User: The target is the CinA C-terminal domain-containing protein.

Target sequence: MPSPDRHPVSADLPSSEPVLLDELAERLVQRLRERSWTIATGESLTAGLVSSTIASVPGCSAVFRGTVVAYAPEVKTEVLNVPEELLRQGIVTEEVARALAEGARSRLGATVGIGTTGAAGPDGHDGMPAGTACIAVCSPSGERVRTLRVTGDRSQVRHAVTQAAVEAALETLEAGE

Starting minibinder: GLKLTPKEFFELSSDEIIELINEDEDVDEYIMFDGDGNQFNITPTFKDGKLSLKLVRRDDPSEVETFTIEQ

Modelled complex:
């Protein structure tokens, strides 16, 4: 009978990328702890990778409230309160990413919200080419949004967007320093 | 120094890169992966009918490369 696999999840990550992303996630958790702030995510194309990255940091439970993976449009509206009119105007937009971030922040009772939406590929989505994504960070310090264009396969796109989302959250926390 | 084509560096043709890097002012960051899976921030510059790409490696910003694409 096979034994349970006890290997860390990081064994499944690309060899060159996990070191940077792990370092960014550790810094993010540290900065949140220093402020006594919490964080939540509303994720579409990244489908839980941002939350998984945060959760990989020991001690994250002090700051990490949780995530909603709002993949279907109805879930964005029904769970994260994204206005339907925004979705009709476009799903891969900074406005939807902002609404996902704010919805996650409000719904999960967090200080900071992260939102991600985009076309991971291989096909485009919502009139946008594969690799187009929008991220947002909402916090008491304000909002940060970014539009990305990433070359790569579906996994690479999701990974790059995850890293950019963690970076944007760090920039938001470190902007007043 | 040694010049590489975009195909040799990113495994993409020049036309594929041009198509992805349209002059859309709404894009804040271009990110590309090399053949080994490393991420690069890409800064495009359009001048005199040429596209120049400045590449900065995201996990080692001291690694900088430049490509020029005709067309």
């Amino acid at each position: 009978m096979p034994s349970p696999d006890r290997h860390p999840v990081s064994a499944d990550l690309p060899s060159s990328e996990p070191v940077l992303l792990d370092e960014l996630a550790e810094r993010l958790v540290q900065r949140l702890r220093e402020r006594s702030w919490t964080i939540a995510t509303g994720e579409s194309l990244t489908a839980g990778l941002v939350s998984s990255t945060i959760a990989s940091v020991p001690g994250c439970s002090a700051v990490f409230r949780g995530t909603v993976v709002a993949y279907a449009p109805e879930v964005k509206t029904e769970v994260l309160n994204v206005p339907e009119e925004l979705l009709r105007q476009g799903i891969v937009t900074e406005e939807v990413a902002r609404a996902l971030a704010e919805g996650a922040r409000s719904r999960l009772g967090a200080t900071v919200g992260i939102g991600t939406t985009g076309a991971a590929g291989p096909d485009g989505h919502d009139g946008m080419p594969a690799g187009t994504a929008c991220i947002a960070v909402c916090s008491p310090s304000g909002e940060r949004v970014r539009t990305l264009r990433v070359t790569g396969d579906r996994s690479q796109v999701r990974h790059a967007v995850t890293q950019a989302a963690v970076e944007a959250a760090l920039e938001t926390l470190e902007a007043g320093e | 120094g040694l010049k590489l084509t975009p195909k040799e560096f990113f495994e993409l043709s020049s036309d594929e890169i041009i198509e992805l890097i349209n002059e859309d002012e709404d894009v804040d960051e271009y990110i590309m992966f090399d053949g080994d899976g490393n991420q690069f921030n890409i800064t495009p510059t359009f001048k005199d009918g040429k596209l120049s790409l400045k590449l900065v490696r995201r996990d080692d910003p001291s690694e900088v490369e430049t490509f020029t694409i005709e067309q």

Every structure and outcome here is computed, and none is measured.

As a first step, does asparagine in place of the binder's Phe33, with histidine in place of Gln39, favour or disfavour binding?

Model: The pair disfavours predicted binding. Phe33 lies against the target's Val150, Gln156 and Ala160; asparagine keeps only Gln156 of these, though it adds hydrogen bonding to target Thr151. Histidine loses Gln39's hydrogen bonds to target Glu17 and Gln163. Either mutation could be responsible, and the starting design remains the parent.

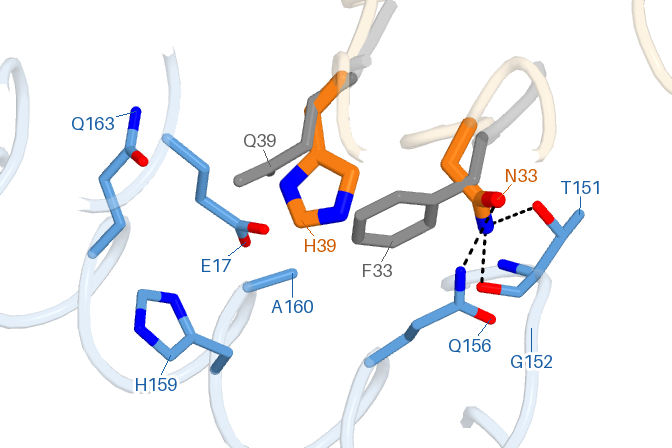
Asn33 and His39 near target Glu17, Thr151, Gln156 and Ala160, with old side chains gray, new ones orange and target residues blue. Each close-up shows one of several predicted models, with close polar atoms joined by dashes; the text goes by what most predictions agree on, which may be fewer bonds.

User: How does valine in place of Ile31 change affinity?

Model: Predicted affinity is about unchanged. Valine keeps the backbone hydrogen bonds to target Arg149 and Thr151 and the contact with Val150. One carbon shorter, it misses target Ala160, apparently at little cost. The parent keeps isoleucine.

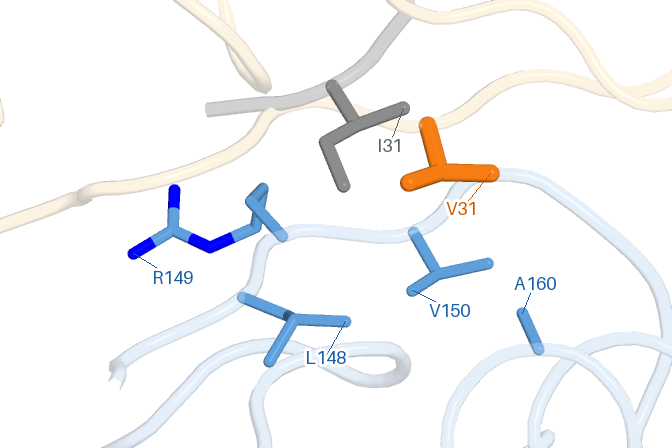
Valine in place of Ile31, beside target Arg149, Val150 and Ala160.

User: Is threonine in place of Asp26, with serine in place of Asp59, deleterious to binding?

Model: No, the pair is predicted to be advantageous, and this becomes the parent. Asp59 sits near the target's Glu17, acid against acid, whereas serine hydrogen-bonds to both Glu17 and its neighbour Ser16. Position 26 only grazes the target either way. Relieved repulsion is a plausible cause, though neither mutation is tested alone.

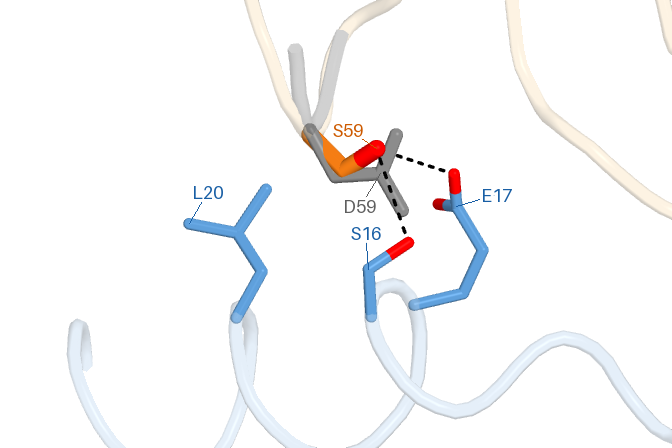
Serine in place of Asp59, near target Ser16, Glu17 and Leu20.

User: How does serine in place of Glu19, with glutamate in place of Asp24, compare with the parent?

Model: It falls short in predicted affinity and is dropped. Asp24 forms a salt bridge with target Arg149, which the longer glutamate fails to keep here. Position 19 has no lasting target contact before or after.

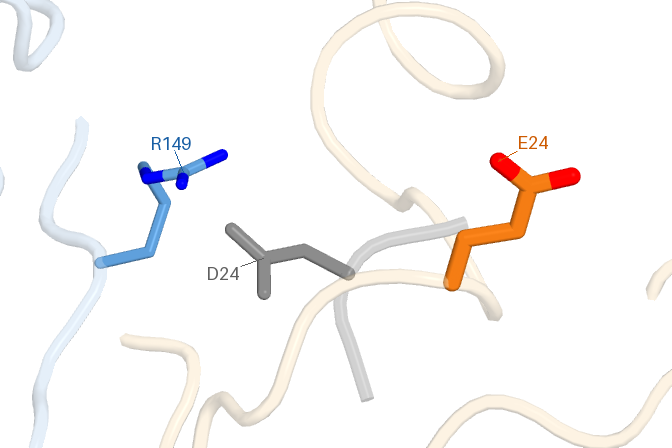
Glutamate in place of Asp24, with target Arg149.

User: Would tyrosine in place of Glu29 make a stronger or weaker candidate?

Model: A much weaker one, by prediction, so Glu29 stays. Glutamate bridges to target Arg146 while its backbone pairs with Thr147 and Arg149 on the same strand. Uncharged tyrosine loses the bridge and the Thr147 pairing, and the binder shifts. The acid may help hold the two strands aligned.

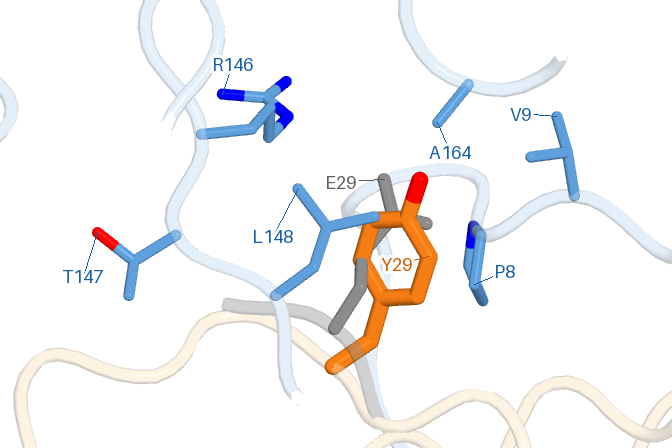
Tyrosine in place of Glu29, near target Arg146, Thr147 and Leu148.

User: Which way does affinity move with lysine in place of Phe67?

Model: Downward in the prediction, so the parent stands. Neither residue touches the target consistently at this step, and the contacts leave the decline unexplained.

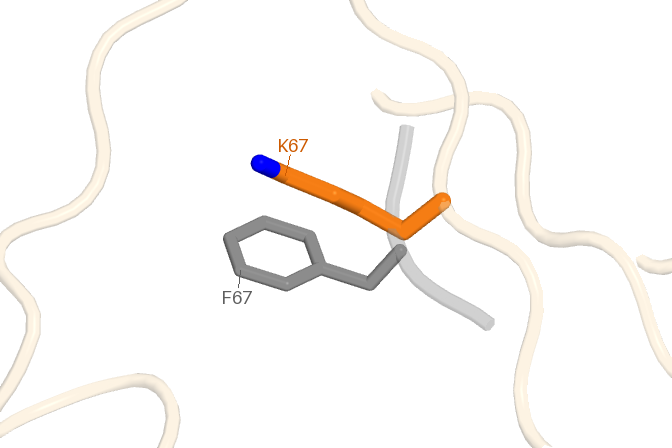
Lysine in place of Phe67, with no target residue close enough to draw.

User: Does glutamate in place of Asp24, on its own, favour or disfavour binding?

Model: It disfavours modelled binding and is not kept. The salt bridge to target Arg149 disappears again. Since the charge is unchanged, side-chain length seems to matter in this parent's loop.

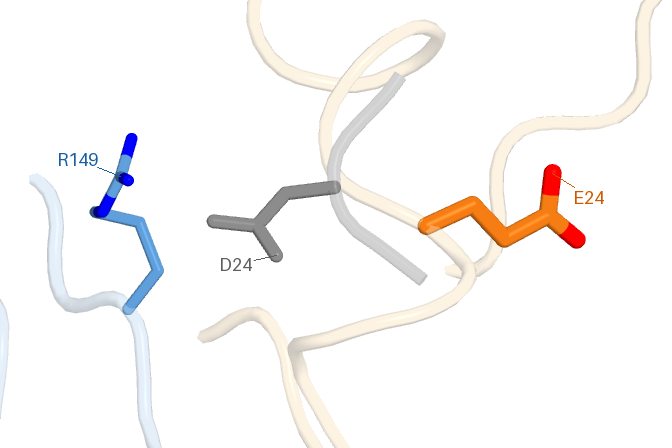
Glutamate in place of Asp24, beside target Arg149.

User: How does serine in place of Val56 change affinity?

Model: It lowers predicted affinity, so valine stays. Neither residue has a stable target contact, yet the binder shifts and its Ile31 gains a hydrogen bond to target Thr151. Serine suits strands less well than valine, so the cost may lie within the binder's own fold.

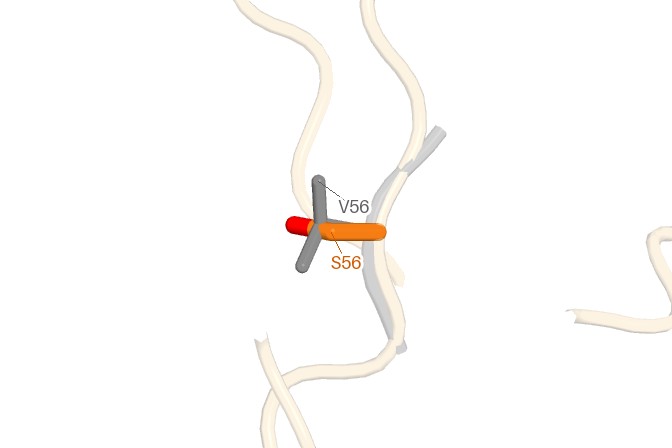
Serine in place of Val56, with no target residue near enough to show.

User: Is it deleterious to put arginine in place of the binder's Leu20, isoleucine in place of Glu29 and glutamate in place of Ile31?

Model: Yes, severely so in the prediction, and all three are discarded. The binder can no longer be placed reliably, so its new contacts are unknown. In the parent, these residues meet target Thr151, Arg146 and Val150, respectively. Removing a salt bridge and putting charges at nonpolar positions could each contribute.

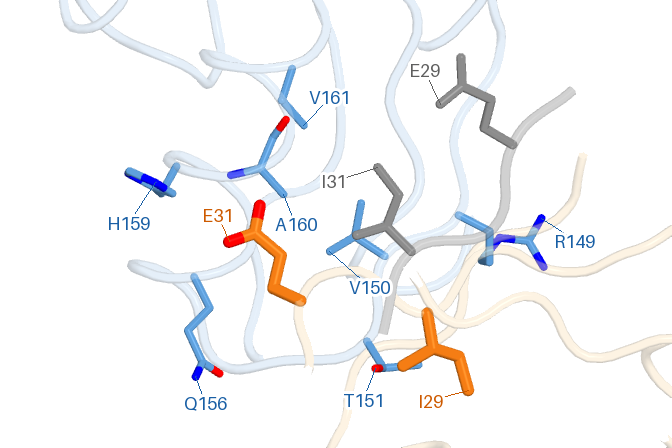
Glu31 and Ile29 laid onto the parent's pose, with target Arg149, Val150, Thr151 and Ala160.

User: How does isoleucine in place of Leu12, with threonine in place of Ile31, compare with the parent?

Model: Its computed affinity falls short, and the parent stands. Position 12 just brushes target Thr151 either way. Thr31 keeps the backbone pairing and target Val150, but both it and binder Gln39 lose target Ala160. Similarly sized valine is tolerated at 31, so threonine's polarity may be the trouble, although Ile12 cannot be excluded.

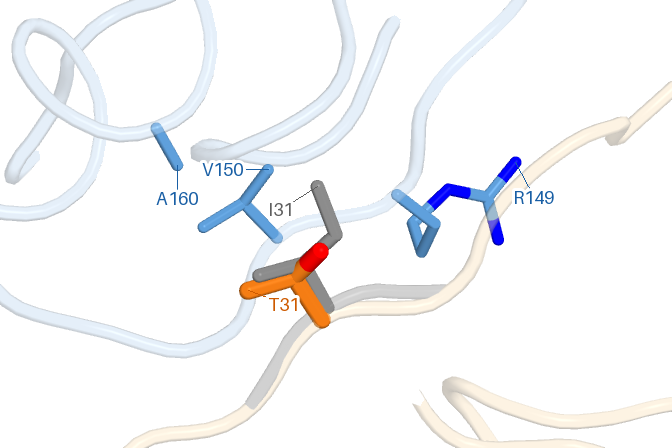
Threonine in place of Ile31, beside target Arg149, Val150 and Ala160.

User: Would glutamate in place of Asp24, with alanine in place of Gln39, be stronger or weaker?

Model: Far weaker, the prediction suggests, and it is set aside. No dependable bound arrangement emerges. Alanine cannot make Gln39's side-chain hydrogen bonds to target Glu17 and Gln163, which may compound the cost that Glu24 already carries in this parent.

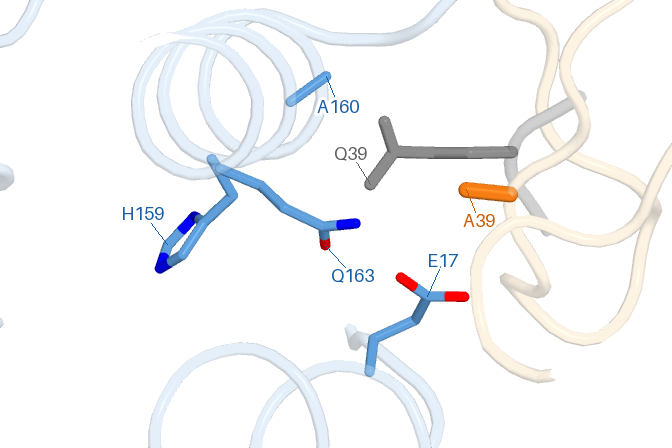
Alanine in place of Gln39, with target Glu17, Ala160 and Gln163.

User: Which way does affinity move with proline in place of Glu25, serine in place of Gln39 and serine in place of Asn41?

Model: Upward, as modelled, giving a new parent. Ser39 hydrogen-bonds to target Glu17 through both backbone and side chain, giving up target Gln163 and Ala160. Positions 25 and 41 make no persistent target contact before or after, though proline may stiffen its loop. The binder shifts: its Leu4 and Arg58 gain hydrogen bonds to target Thr151 and Ala160, respectively, while its Phe33 leaves Ala160. No single mutation can take the credit.

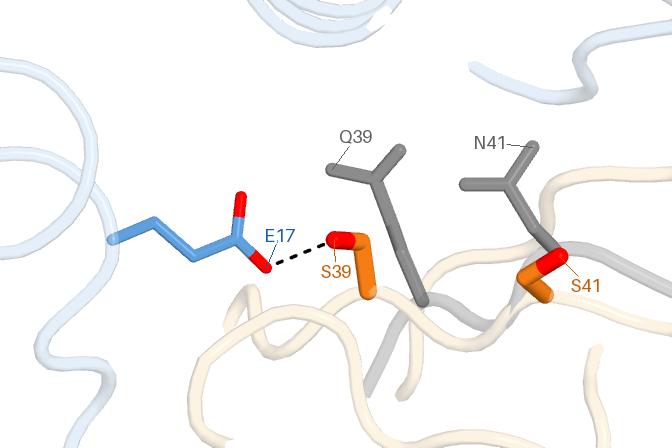
Serines in place of Gln39 and Asn41, with target Glu17 and the old binder laid onto the new pose.

User: Does alanine in place of Ser39 favour or disfavour binding?

Model: It is predicted to do neither, and serine stays. Alanine rests against target Glu17 and keeps the backbone hydrogen bond to it, so the hydroxyl looks dispensable. Binder Arg58 also loses its salt bridge to target Glu167, without evident cost.

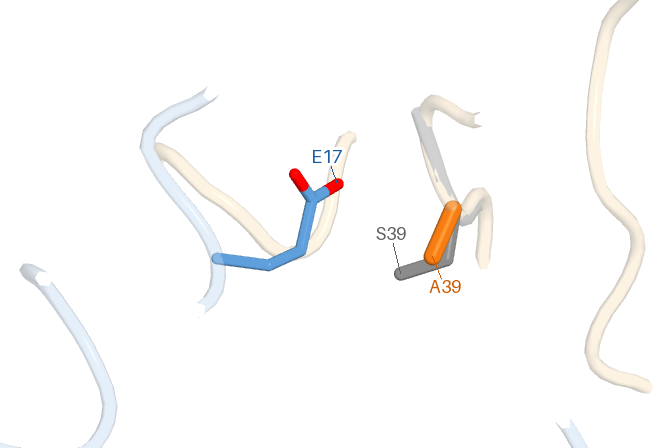
Alanine in place of Ser39, beside target Glu17.

User: How does glutamate in place of Asp24 change affinity in this parent?

Model: Computed affinity stays about the same, and aspartate is retained. This time glutamate preserves the salt bridge to target Arg149 and lies against it. Perhaps the neighbouring Pro25 or the shifted binder accommodates the longer side chain.

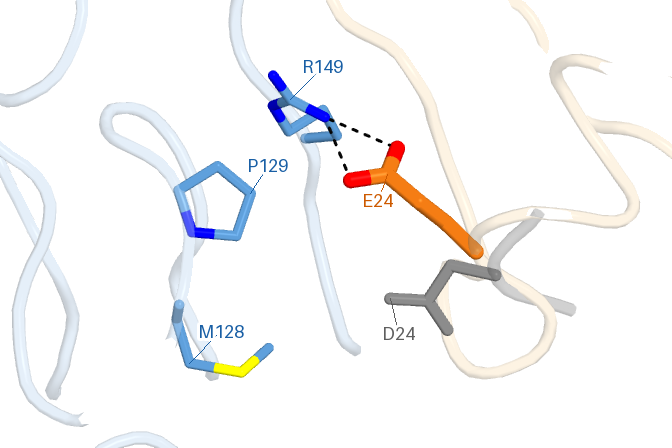
Glutamate in place of Asp24, near target Met128, Pro129 and Arg149.

User: Is glutamate in place of Asp28 deleterious to binding?

Model: Yes, it is predicted to be, so Asp28 stays. Glutamate escapes the like charge of target Glu94 and bridges to target Arg144 and Arg146, which looks attractive. However, it loses aspartate's side-chain hydrogen bond to the backbone of target Thr147. That bond may matter more than the added charge pairs.

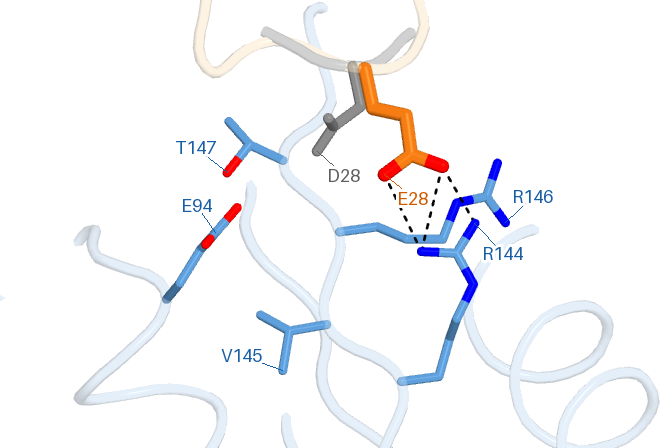
Glutamate in place of Asp28, among target Glu94, Arg144, Arg146 and Thr147.

User: How does aspartate in place of Ser14 compare with the parent?

Model: It outperforms the parent in predicted affinity and replaces it. Serine has no regular partner on the target, whereas aspartate forms a salt bridge with target Arg6. Binder Phe10 also gains contacts with target Arg6 and Pro8, suggesting that the charge draws in the target's N-terminal segment.

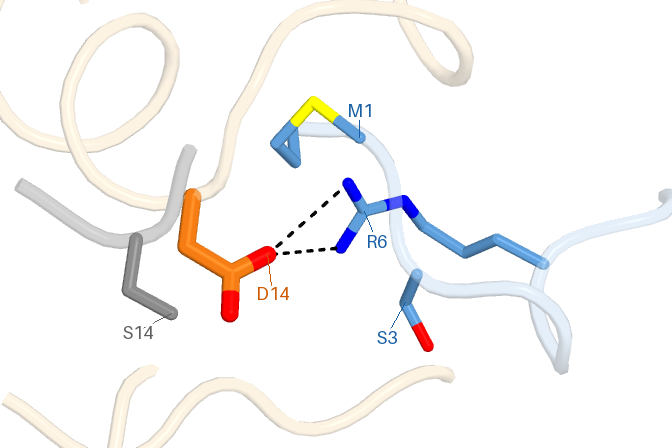
Aspartate in place of Ser14, near target Met1, Ser3 and Arg6.

User: Would glutamate in place of Asp24, with alanine in place of Ser39, make a stronger or weaker candidate?

Model: Neither; predicted binding is about equivalent, and the parent stands. Glu24 keeps the bridge to target Arg149. Ala39 loses hold of target Glu17, perhaps offset by binder Phe33 meeting target Val150 and Gly152. The same two residues fare far worse in an earlier parent, so their effect appears to depend on the surrounding sequence.

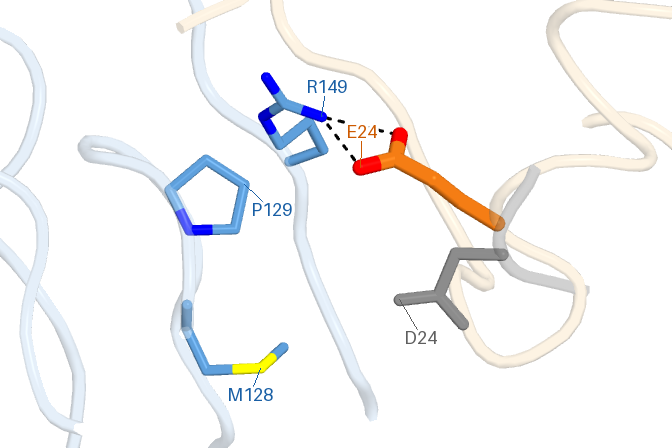
Glutamate in place of Asp24, with target Met128, Pro129 and Arg149.

User: Which design is best overall, and what does this target want?

Model: The best carries Asp14, Pro25, Thr26, Ser39, Ser41 and Ser59. It is predicted to bind far better than the start, with a confidently modelled interface.

Final sequence: GLKLTPKEFFELSDDEIIELINEDPTVDEYIMFDGDGNSFSITPTFKDGKLSLKLVRRSDPSEVETFTIEQ

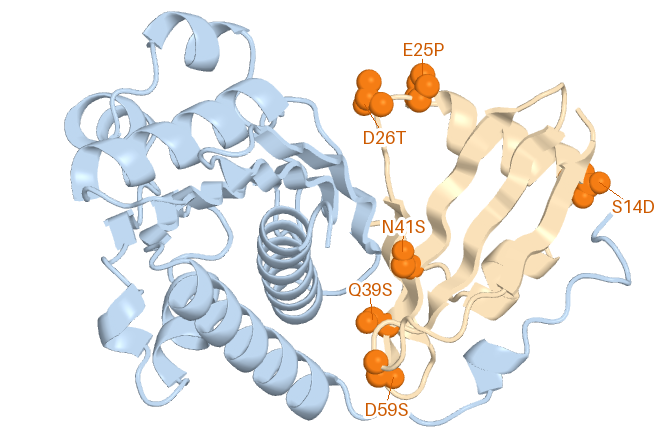
The final complex, with the target pale blue, the binder pale orange and side chains that differ from the start as orange spheres.

The predictions favour a binder whose residues 28 to 31 pair, backbone to backbone, with the target strand from Thr147 to Thr151. Around that pairing they favour acids: Glu29 for target Arg146, the short Asp28 for the backbone of target Thr147, and Asp24 for target Arg149, where glutamate serves only in some parents. Position 31 suits a nonpolar, branched side chain, isoleucine or valine, against target Val150.

Toward the target's N-terminus, they favour an acid at binder position 14 for target Arg6. Near target Glu17, small neutral residues at binder positions 39 and 59 do well, although each arrives alongside other mutations.

The predictions argue against replacing Glu29, lengthening Asp28 and, less certainly, putting polar residues at 31 or 33 or an acid beside target Glu17. They also favour keeping the binder's Val56 and Phe67, where polar replacements do worse even with no direct target contact to lose.